# Designing an antibody against a DUF4222 domain-containing protein

This site poses a mixed chemical problem: exposed phenylalanine rings lie among arginines, aspartates and polar loops. A binder must cover the nonpolar surface while compensating the polar groups it strips of water. The target is a bacterial DUF4222 domain-containing protein, and the binder is an antibody Fv.

Target sequence: METIRRTRGVPAKRGGRVFDRNLGRFGTIMSARAGYLRIRLDGSRYPTCYHPTWRLDYLDDQGQVIKSTAE

Starting design: VH: QVQLVQSGAEVKKPGASVKVSCKASGYNIRLYVMNWMRQAPGQGLEWMGWIFAKLNSTTYADKFQGRVTFTLDTSISTAYMELSRLRSDDTAVYYCARRNLATTKSVIDKWGQGTLVTVSS VL: DVVMTQSPLSLPVTLGQPASISCRSSQSVDNGGGDAQLHWYLQKPGQSPQLLIYLASKRDWGVPDRFSGSGSGTDFTLKISRVEAEDVGVYYCMQDLQTPFTFGQGTKLEIK

The predicted pose of the binder on its target:
């Protein structure tokens, strides 16, 4: 996780909330693996792999966007 | 209870534009993703894109990019879809539809009643 | 684009008999973790579509348990254990795994 934050400049953290700007869906960061985030979209049981900078909004605990990528 | 009430049927000439309204009640329209679909007579459903006011984010299906615009007026809880340079094959019923954003259920679940747009010379 | 193909396109059924509708996608609509982003809608005559089944097998609130969904990957099925008159309409499968979101061409269920 720290490597992604440092190398990609995104506030990725376990339990962090995101918005998928392609699908229009929220999700939760579950883990990181091999430079990708594993994000569980709301309504799904299992996480899927996301590139940390492709069409994601990173949210704070208040639901506000703190970083937006690849717009 | 969630309701989406759309504007009435419209008849347009080729080359014109149409703006369909979708008034939401029973929830805060700013906090949910609104999708737009259409259905040509005797045909299936086609997704046009979505708008989300909270994050100031919009996505258009590639087929409609450059001809369609989604807007919102949150003060009157109303979403709008404007389609320009109309052709006869744009004749369809146009629907707004809300995506449920519950953490256990994220799916398009509530649809407006539809708005018939007829494009004819 | 993910092409969704339904069969049959027309489904005449006797009241009280079962019905089965197939939906096949041109590529997997599983989200990589085993969930399927596959949903079923019913459009009754003169009405807008209504959600029946989400995530391949979960019934929406208020949907009778005679409706059931199953399948994974590219092959999905909607079943009605005993068709009632109120079940008449056009059934659509839909995927929202990737944009554009796409629908099957529809299956018209009617009472014979």
């Amino acid at each position: 996780m720290e490597t992604i934050r440092r190398t990609r400049g995104v506030p990725a953290k376990r339990g962090g909330r995101v918005f998928d700007r392609n699908l229009g869906r929220f999700g939760t960061i579950m883990s990181a693996r091999a430079g990708y985030l594993r994000i569980r979209l709301d309504g799904s049981r299992y996480p899927t792999c996301y590139h940390p900078t492709w069409r994601l909004d990173y949210l704070d605990d208040q639901g506000q966007v703190i970083k937006s990528t690849a717009e | 209870q969630v309701q989406l009430v759309q504007s009435g049927a419209e008849v347009k000439k080729p080359g014109a534009s149409v703006k369909v309204s979708c008034k939401a009640s029973g929830y805060n329209i700013r906090l949910y993703v609104m999708n737009w679909m259409r259905q040509a007579p005797g045909q299936g459903l086609e997704w046009m894109g979505w708008i989300f006011a909270k994050l100031n984010s919009t996505t258009y299906a590639d087929k409609f990019q450059g001809r369609v615009t989604f807007t919102l007026d949150t003060s009157i809880s109303t979403a709008y879809m404007e389609l320009s340079r109309l052709r006869s094959d744009d004749t369809a019923v146009y629907y707004c539809a809300r995506r449920n954003l519950a953490t256990t259920k994220s799916v398009i679940d509530k649809w407006g009643q539809g708005t018939l747009v007829t494009v004819s010379s | 684009d993910v092409v969704m193909t339904q069969s049959p396109l027309s489904l005449p059924v006797t009241l009280g008999q079962p019905a089965s509708i197939s939906c096949r996608s041109s590529q997997s609509v599983d989200n990589g973790g085993g969930d399927a982003q596959l949903h079923w809608y019913l459009q009754k005559p003169g009405q807008s579509p209504q959600l029946l089944i989400y995530l391949a097998s979960k019934r929406d609130w208020g949907v009778p348990d005679r409706f059931s969904g199953s399948g994974s990957g590219t092959d999905f099925t909607l079943k009605i254990s005993r068709v009632e008159a109120e079940d008449v309409g056009v059934y659509y499968c839909m995927q929202d795994l990737q944009t554009p979101f796409t629908f099957g061409q529809g299956t018209k269920l009617e009472i014979k």

Every change in binding described here is a prediction drawn from a computed structure, and neither structures nor outcomes are measured. The prefixes H: and L: mark the binder's heavy and light chains, while target residues have none. Numbering is sequential along each chain.

## H:p.Arg99Tyr

H:Arg99, in CDR-H3, rests against target Arg25 despite their shared positive charge. Introduce tyrosine and what you get is a large decline in predicted binding. The mutant cannot be placed reliably, so its contacts are unknown. Any relief of charge repulsion apparently counts for less than what arginine supplies.

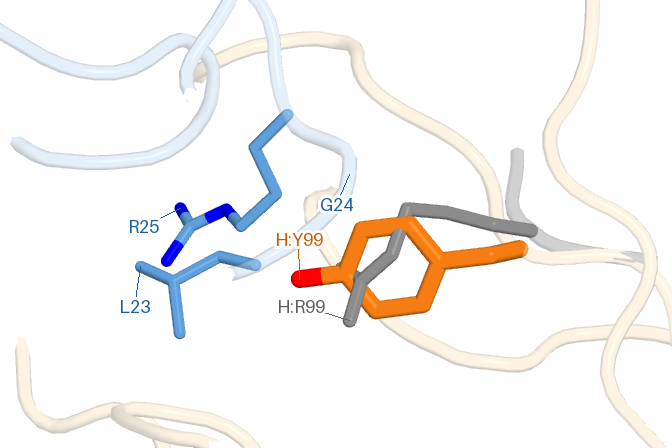
H:p.Arg99Tyr is laid onto the earlier design's pose, with the old side chain gray, the new one orange and target Leu23, Gly24 and Arg25 blue. These views use one predicted model apiece and draw its polar contacts as dashes; the text goes by what most predictions agree on, which may be fewer bonds.

## H:p.Arg99Lys

Lysine keeps the positive charge of H:Arg99 beside Arg25. Taken alone, this mutant is predicted to bind far less tightly than the best design so far. Its placement is uncertain, but charge alone seems insufficient. Arginine's flat guanidinium group can stack on another, which lysine's amine cannot imitate.

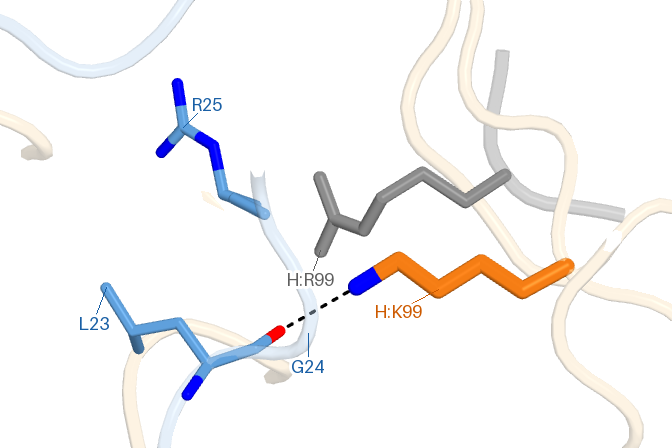
H:p.Arg99Lys is shown with target Leu23, Gly24 and Arg25.

## L:p.Asp35Pro

L:Asp35, in CDR-L1, hydrogen bonds to the backbone of Arg45. Versus the best design so far, the proline mutant is expected to be the weaker binder. No dependable binding geometry emerges. Proline's side chain cannot accept that hydrogen bond, which may explain the loss.

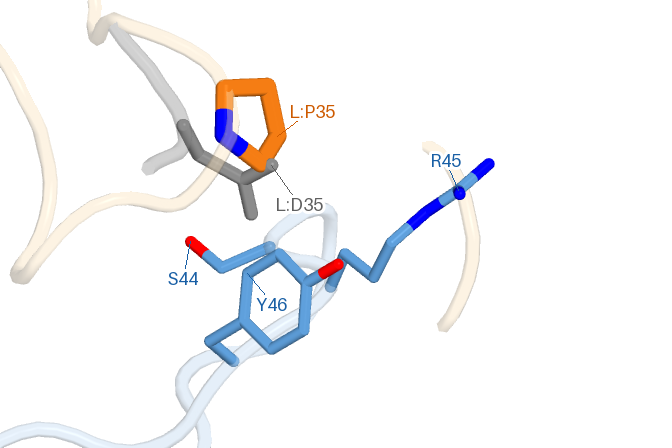
L:p.Asp35Pro is shown with target Ser44, Arg45 and Tyr46.

## L:p.Asp35Leu

The binder is altered by placing leucine, similar in shape but nonpolar, where L:Asp35 meets the Arg45 backbone. Its predicted grip is thereby loosened. The new contacts are unresolved, but the result suggests that shape cannot substitute for the carboxylate.

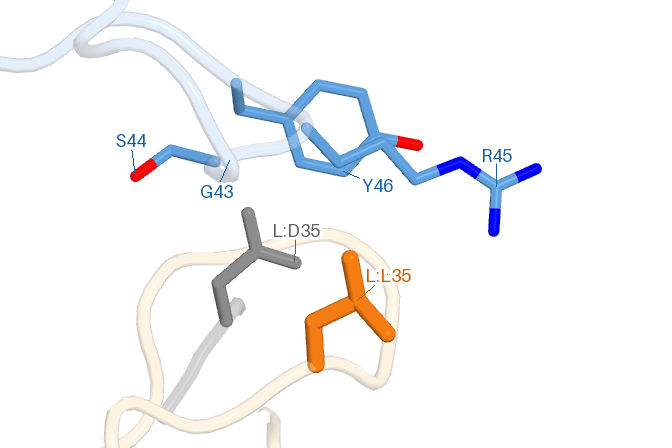
L:p.Asp35Leu is shown with target Gly43, Ser44, Arg45 and Tyr46.

## H:p.Ser106Thr

H:Ser106, in CDR-H3, sits against Asp42. For the threonine mutant, the computed strength of binding shrinks sharply. The complex has no trustworthy arrangement. Since threonine retains the hydroxyl, its extra methyl may crowd the site or disturb the loop.

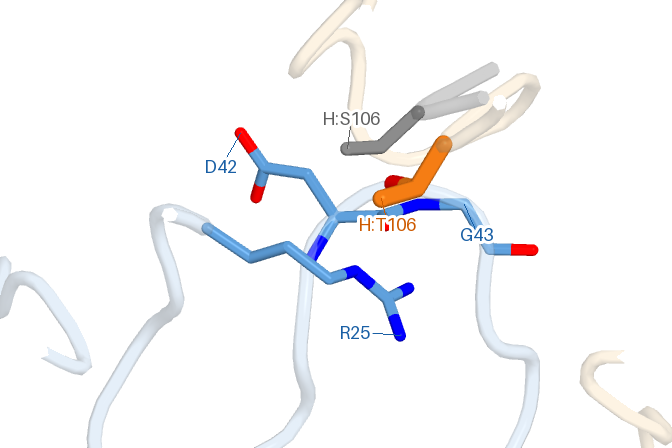
H:p.Ser106Thr is laid onto the earlier design's pose, with target Arg25, Asp42 and Gly43.

## L:p.Asp35Val

Valine puts a branched hydrocarbon where L:Asp35 bonds to the Arg45 backbone. For this replacement, predicted binding is much lower. The mutant cannot be positioned with confidence. Loss of the hydrogen bond acceptor is again plausible, and branching next to the backbone may add a further cost.

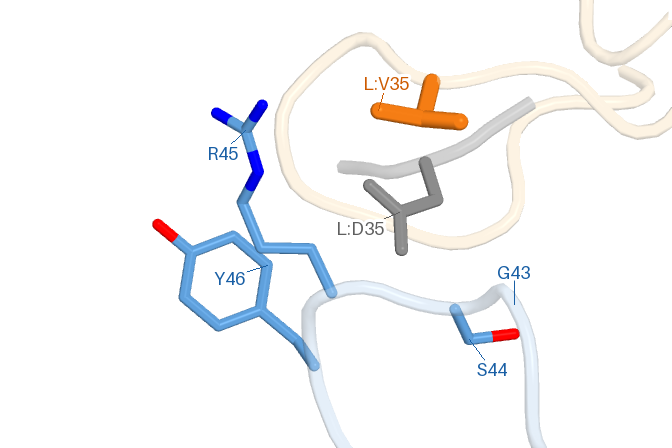
L:p.Asp35Val is shown with target Gly43, Ser44, Arg45 and Tyr46.

## H:p.Arg99Asn

H:Arg99 reaches Arg25 with a long side chain. Introduce the short, neutral asparagine and what you get is a steep decline in modelled binding. Its contacts cannot be assigned. Together with tyrosine and lysine, it suggests that this position depends on arginine's combination of reach, charge and a flat tip.

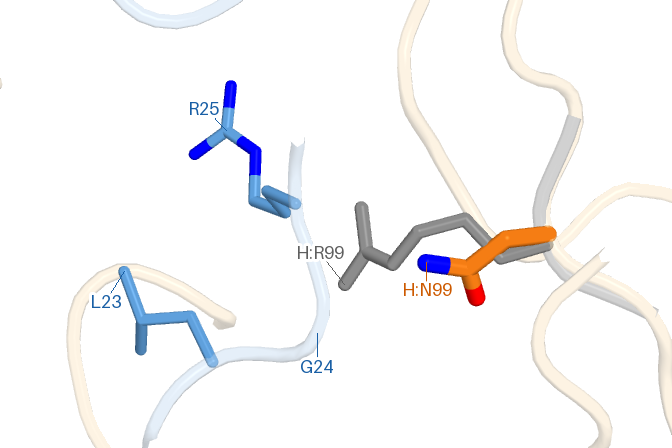
H:p.Arg99Asn is laid onto the earlier design's pose, with target Leu23, Gly24 and Arg25.

## L:p.Asp35Phe

Phenylalanine puts an aromatic ring in place of the L:Asp35 carboxylate that engages the Arg45 backbone. Taken alone, this mutant is predicted to bind less tightly than the best design so far, which is still the starting design. Its orientation on the target is unclear, but added nonpolar surface apparently does not make up for the polar group.

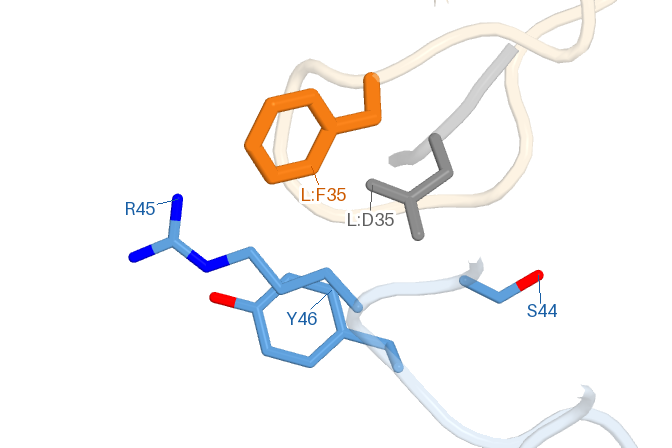
L:p.Asp35Phe is shown with target Ser44, Arg45 and Tyr46.

## H:p.Ala102Ser

H:Ala102, in CDR-H3, only grazes Asp42, and serine adds a hydroxyl to it. Versus the best design so far, this mutant is expected to be the stronger binder, and the replacement is carried forward. H:Ser102 makes the same marginal contact, so its contacts do not explain the gain.

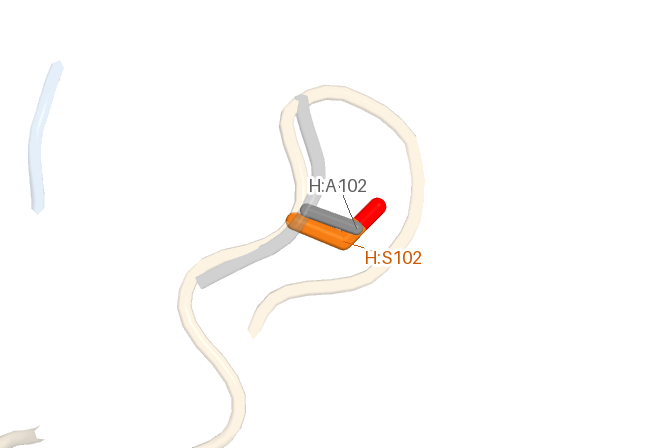
H:p.Ala102Ser is shown with no target residue close enough to be drawn.

## L:p.Asp35Glu

With H:Ser102 in place, L:Asp35 lies against Arg45 and forms a salt bridge with it, besides the backbone hydrogen bond. The binder is altered by lengthening this acid to glutamate. Its predicted grip is thereby tightened, and the replacement is kept.

L:Glu35 retains the hydrogen bond and the packing but loses the salt bridge. Elsewhere, H:Ser106 gains a hydrogen bond to Arg25. The extra methylene may let the partners settle more favorably while preserving an acceptor that proline, leucine, valine and phenylalanine all lack.

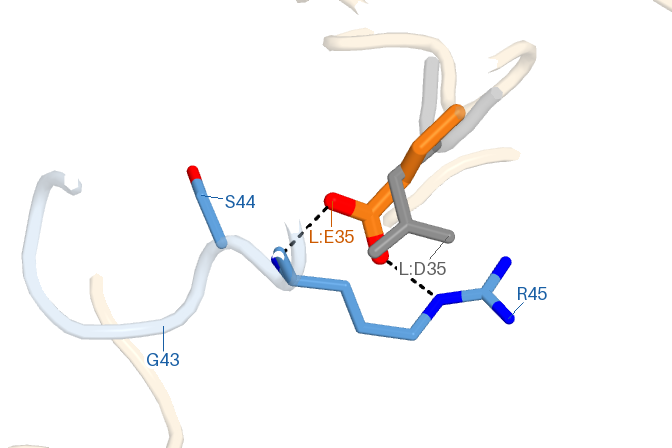
L:p.Asp35Glu is shown with target Gly43, Ser44 and Arg45.

## H:p.Val33Asn

H:Val33, in CDR-H1, contacts Phe19. For the asparagine mutant, the expected strength of binding shrinks greatly. No well-defined complex results. An amide is costly to bury without hydrogen bond partners, so it probably suits this nonpolar patch poorly.

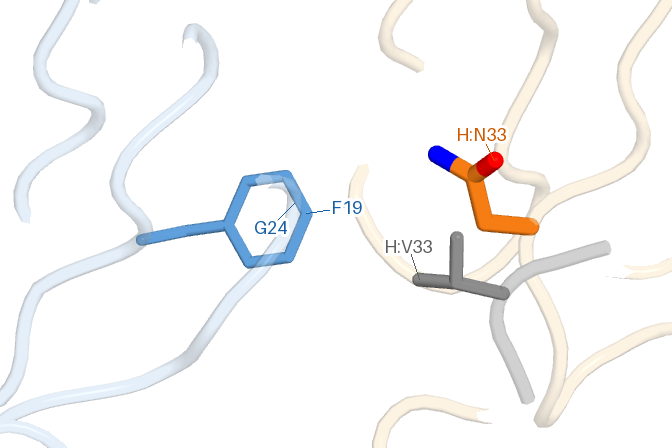
H:p.Val33Asn is shown with target Phe19 and Gly24.

## H:p.Thr103Ala

H:Thr103, in CDR-H3, presses against Asp42, and its backbone hydrogen bonds to that of Gly43. For the alanine replacement, predicted binding is lower. The backbone bond survives while the Asp42 contact disappears, suggesting that the threonine side chain makes its own contribution.

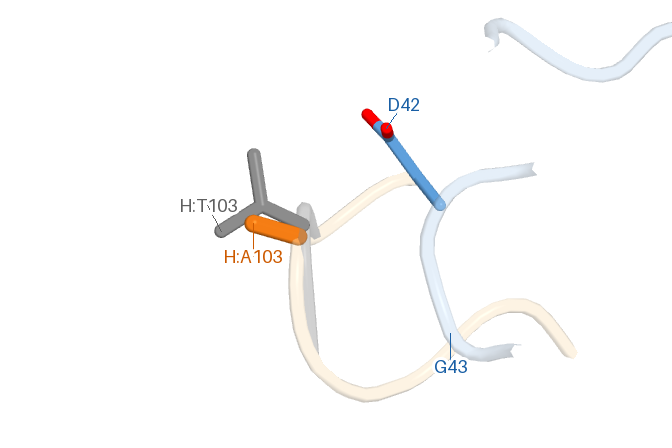
H:p.Thr103Ala is shown with target Asp42 and Gly43.

## H:p.Ser106Asp

H:Ser106 now hydrogen bonds to the positively charged Arg25. Introduce aspartate and what you get is a large decline in computed binding. The structure is too uncertain to reveal contacts. Repulsion from nearby Asp42 may outweigh attraction to Arg25, or, as with threonine, anything larger than serine may fit badly.

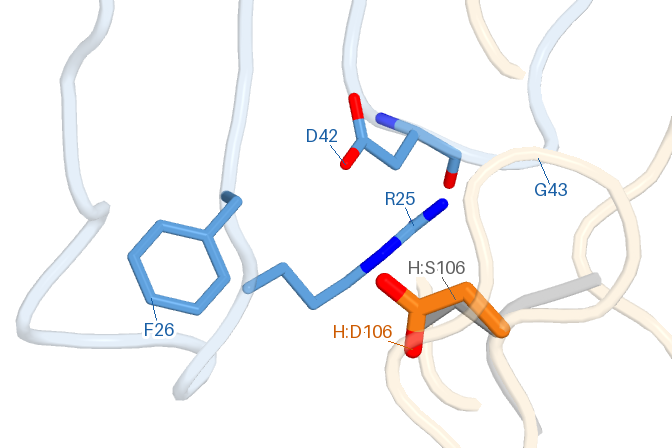
H:p.Ser106Asp is shown with target Arg25, Phe26, Asp42 and Gly43.

## H:p.Leu55Ile

H:Leu55, in CDR-H2, nestles among Phe19, Phe26, Leu59 and Val65. Taken alone, the isoleucine mutant is predicted to bind far less tightly than the best design so far. H:Ile55 still touches Phe19 and Val65 but loses Phe26 and Leu59. The two side chains are isomers, so the position of the branch probably decides how fully this patch is covered.

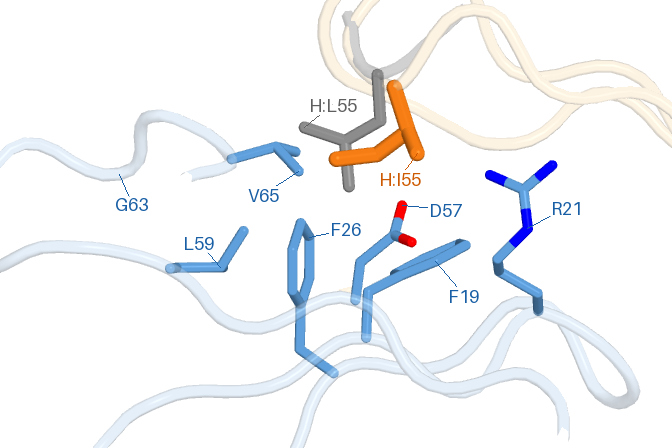
H:p.Leu55Ile is shown with target Phe19, Arg21, Phe26, Asp57, Leu59, Gly63 and Val65.

## H:p.Leu101Met

H:Leu101, in CDR-H3, leans on Phe26. For the methionine replacement, predicted binding is higher, and it is kept. H:Met101 touches the same residue, so the contacts alone do not account for the gain. Its flexible, sulfur-containing chain may fit the aromatic ring more closely.

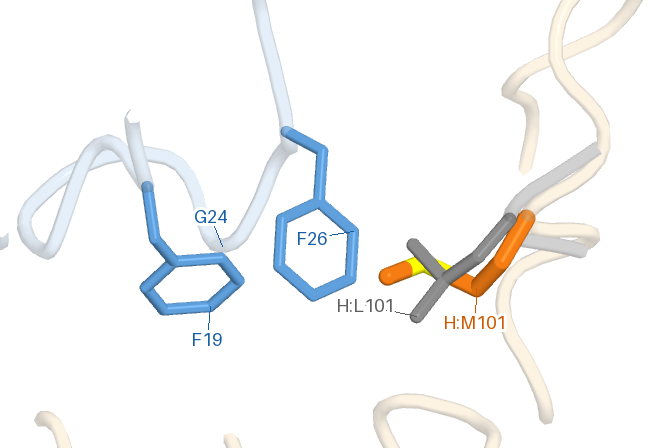
H:p.Leu101Met is shown with target Phe19, Gly24 and Phe26.

## H:p.Leu101Met + H:p.Ala102Ser + L:p.Asp35Glu

The best design in the series combines these three replacements. It is predicted to bind far better than the starting design, and its interface is modelled with confidence.

Final design: VH: QVQLVQSGAEVKKPGASVKVSCKASGYNIRLYVMNWMRQAPGQGLEWMGWIFAKLNSTTYADKFQGRVTFTLDTSISTAYMELSRLRSDDTAVYYCARRNMSTTKSVIDKWGQGTLVTVSS VL: DVVMTQSPLSLPVTLGQPASISCRSSQSVDNGGGEAQLHWYLQKPGQSPQLLIYLASKRDWGVPDRFSGSGSGTDFTLKISRVEAEDVGVYYCMQDLQTPFTFGQGTKLEIK

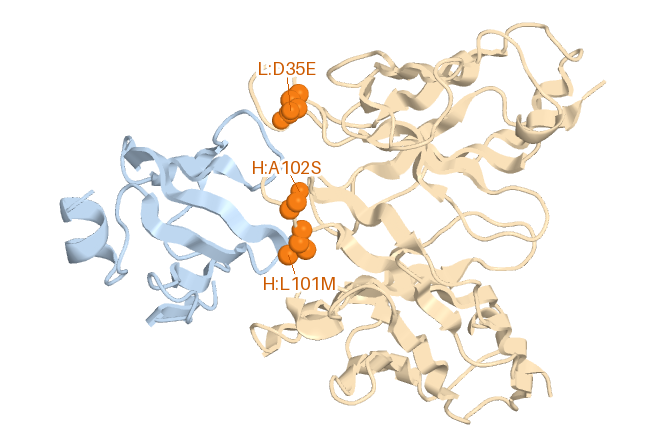
The whole final complex shows the target in pale blue, the binder in pale orange and the side chains that differ from the start as orange spheres.

## What this target wants from a binder

The predictions favor well-fitted nonpolar side chains over the target's strands: H:Val33 on Phe19, H:Met101 on Phe26 and H:Leu55 across both. H:Trp50 and H:Phe52 also cover this patch, and L:Phe101 meets Leu23, although no mutant tests these three.

Along the loop from Asp42 to Arg45, they favor threonine at H:103 against Asp42 and an acid at L:35, preferably glutamate, bonding to the Arg45 backbone. Serine is preferred to alanine at H:102 for reasons that remain unclear. Beside Arg25, they favor the small hydroxyl side chain of H:Ser106 and, despite its like charge, H:Arg99.

They disfavor nonpolar residues at L:35, an amide at H:33, trimming H:Thr103 to alanine and enlarging H:Ser106. Conservative replacements deserve equal caution: lysine at H:99, threonine at H:106 and isoleucine at H:55 each carry a large predicted cost, so side-chain shape appears to matter here alongside chemical class.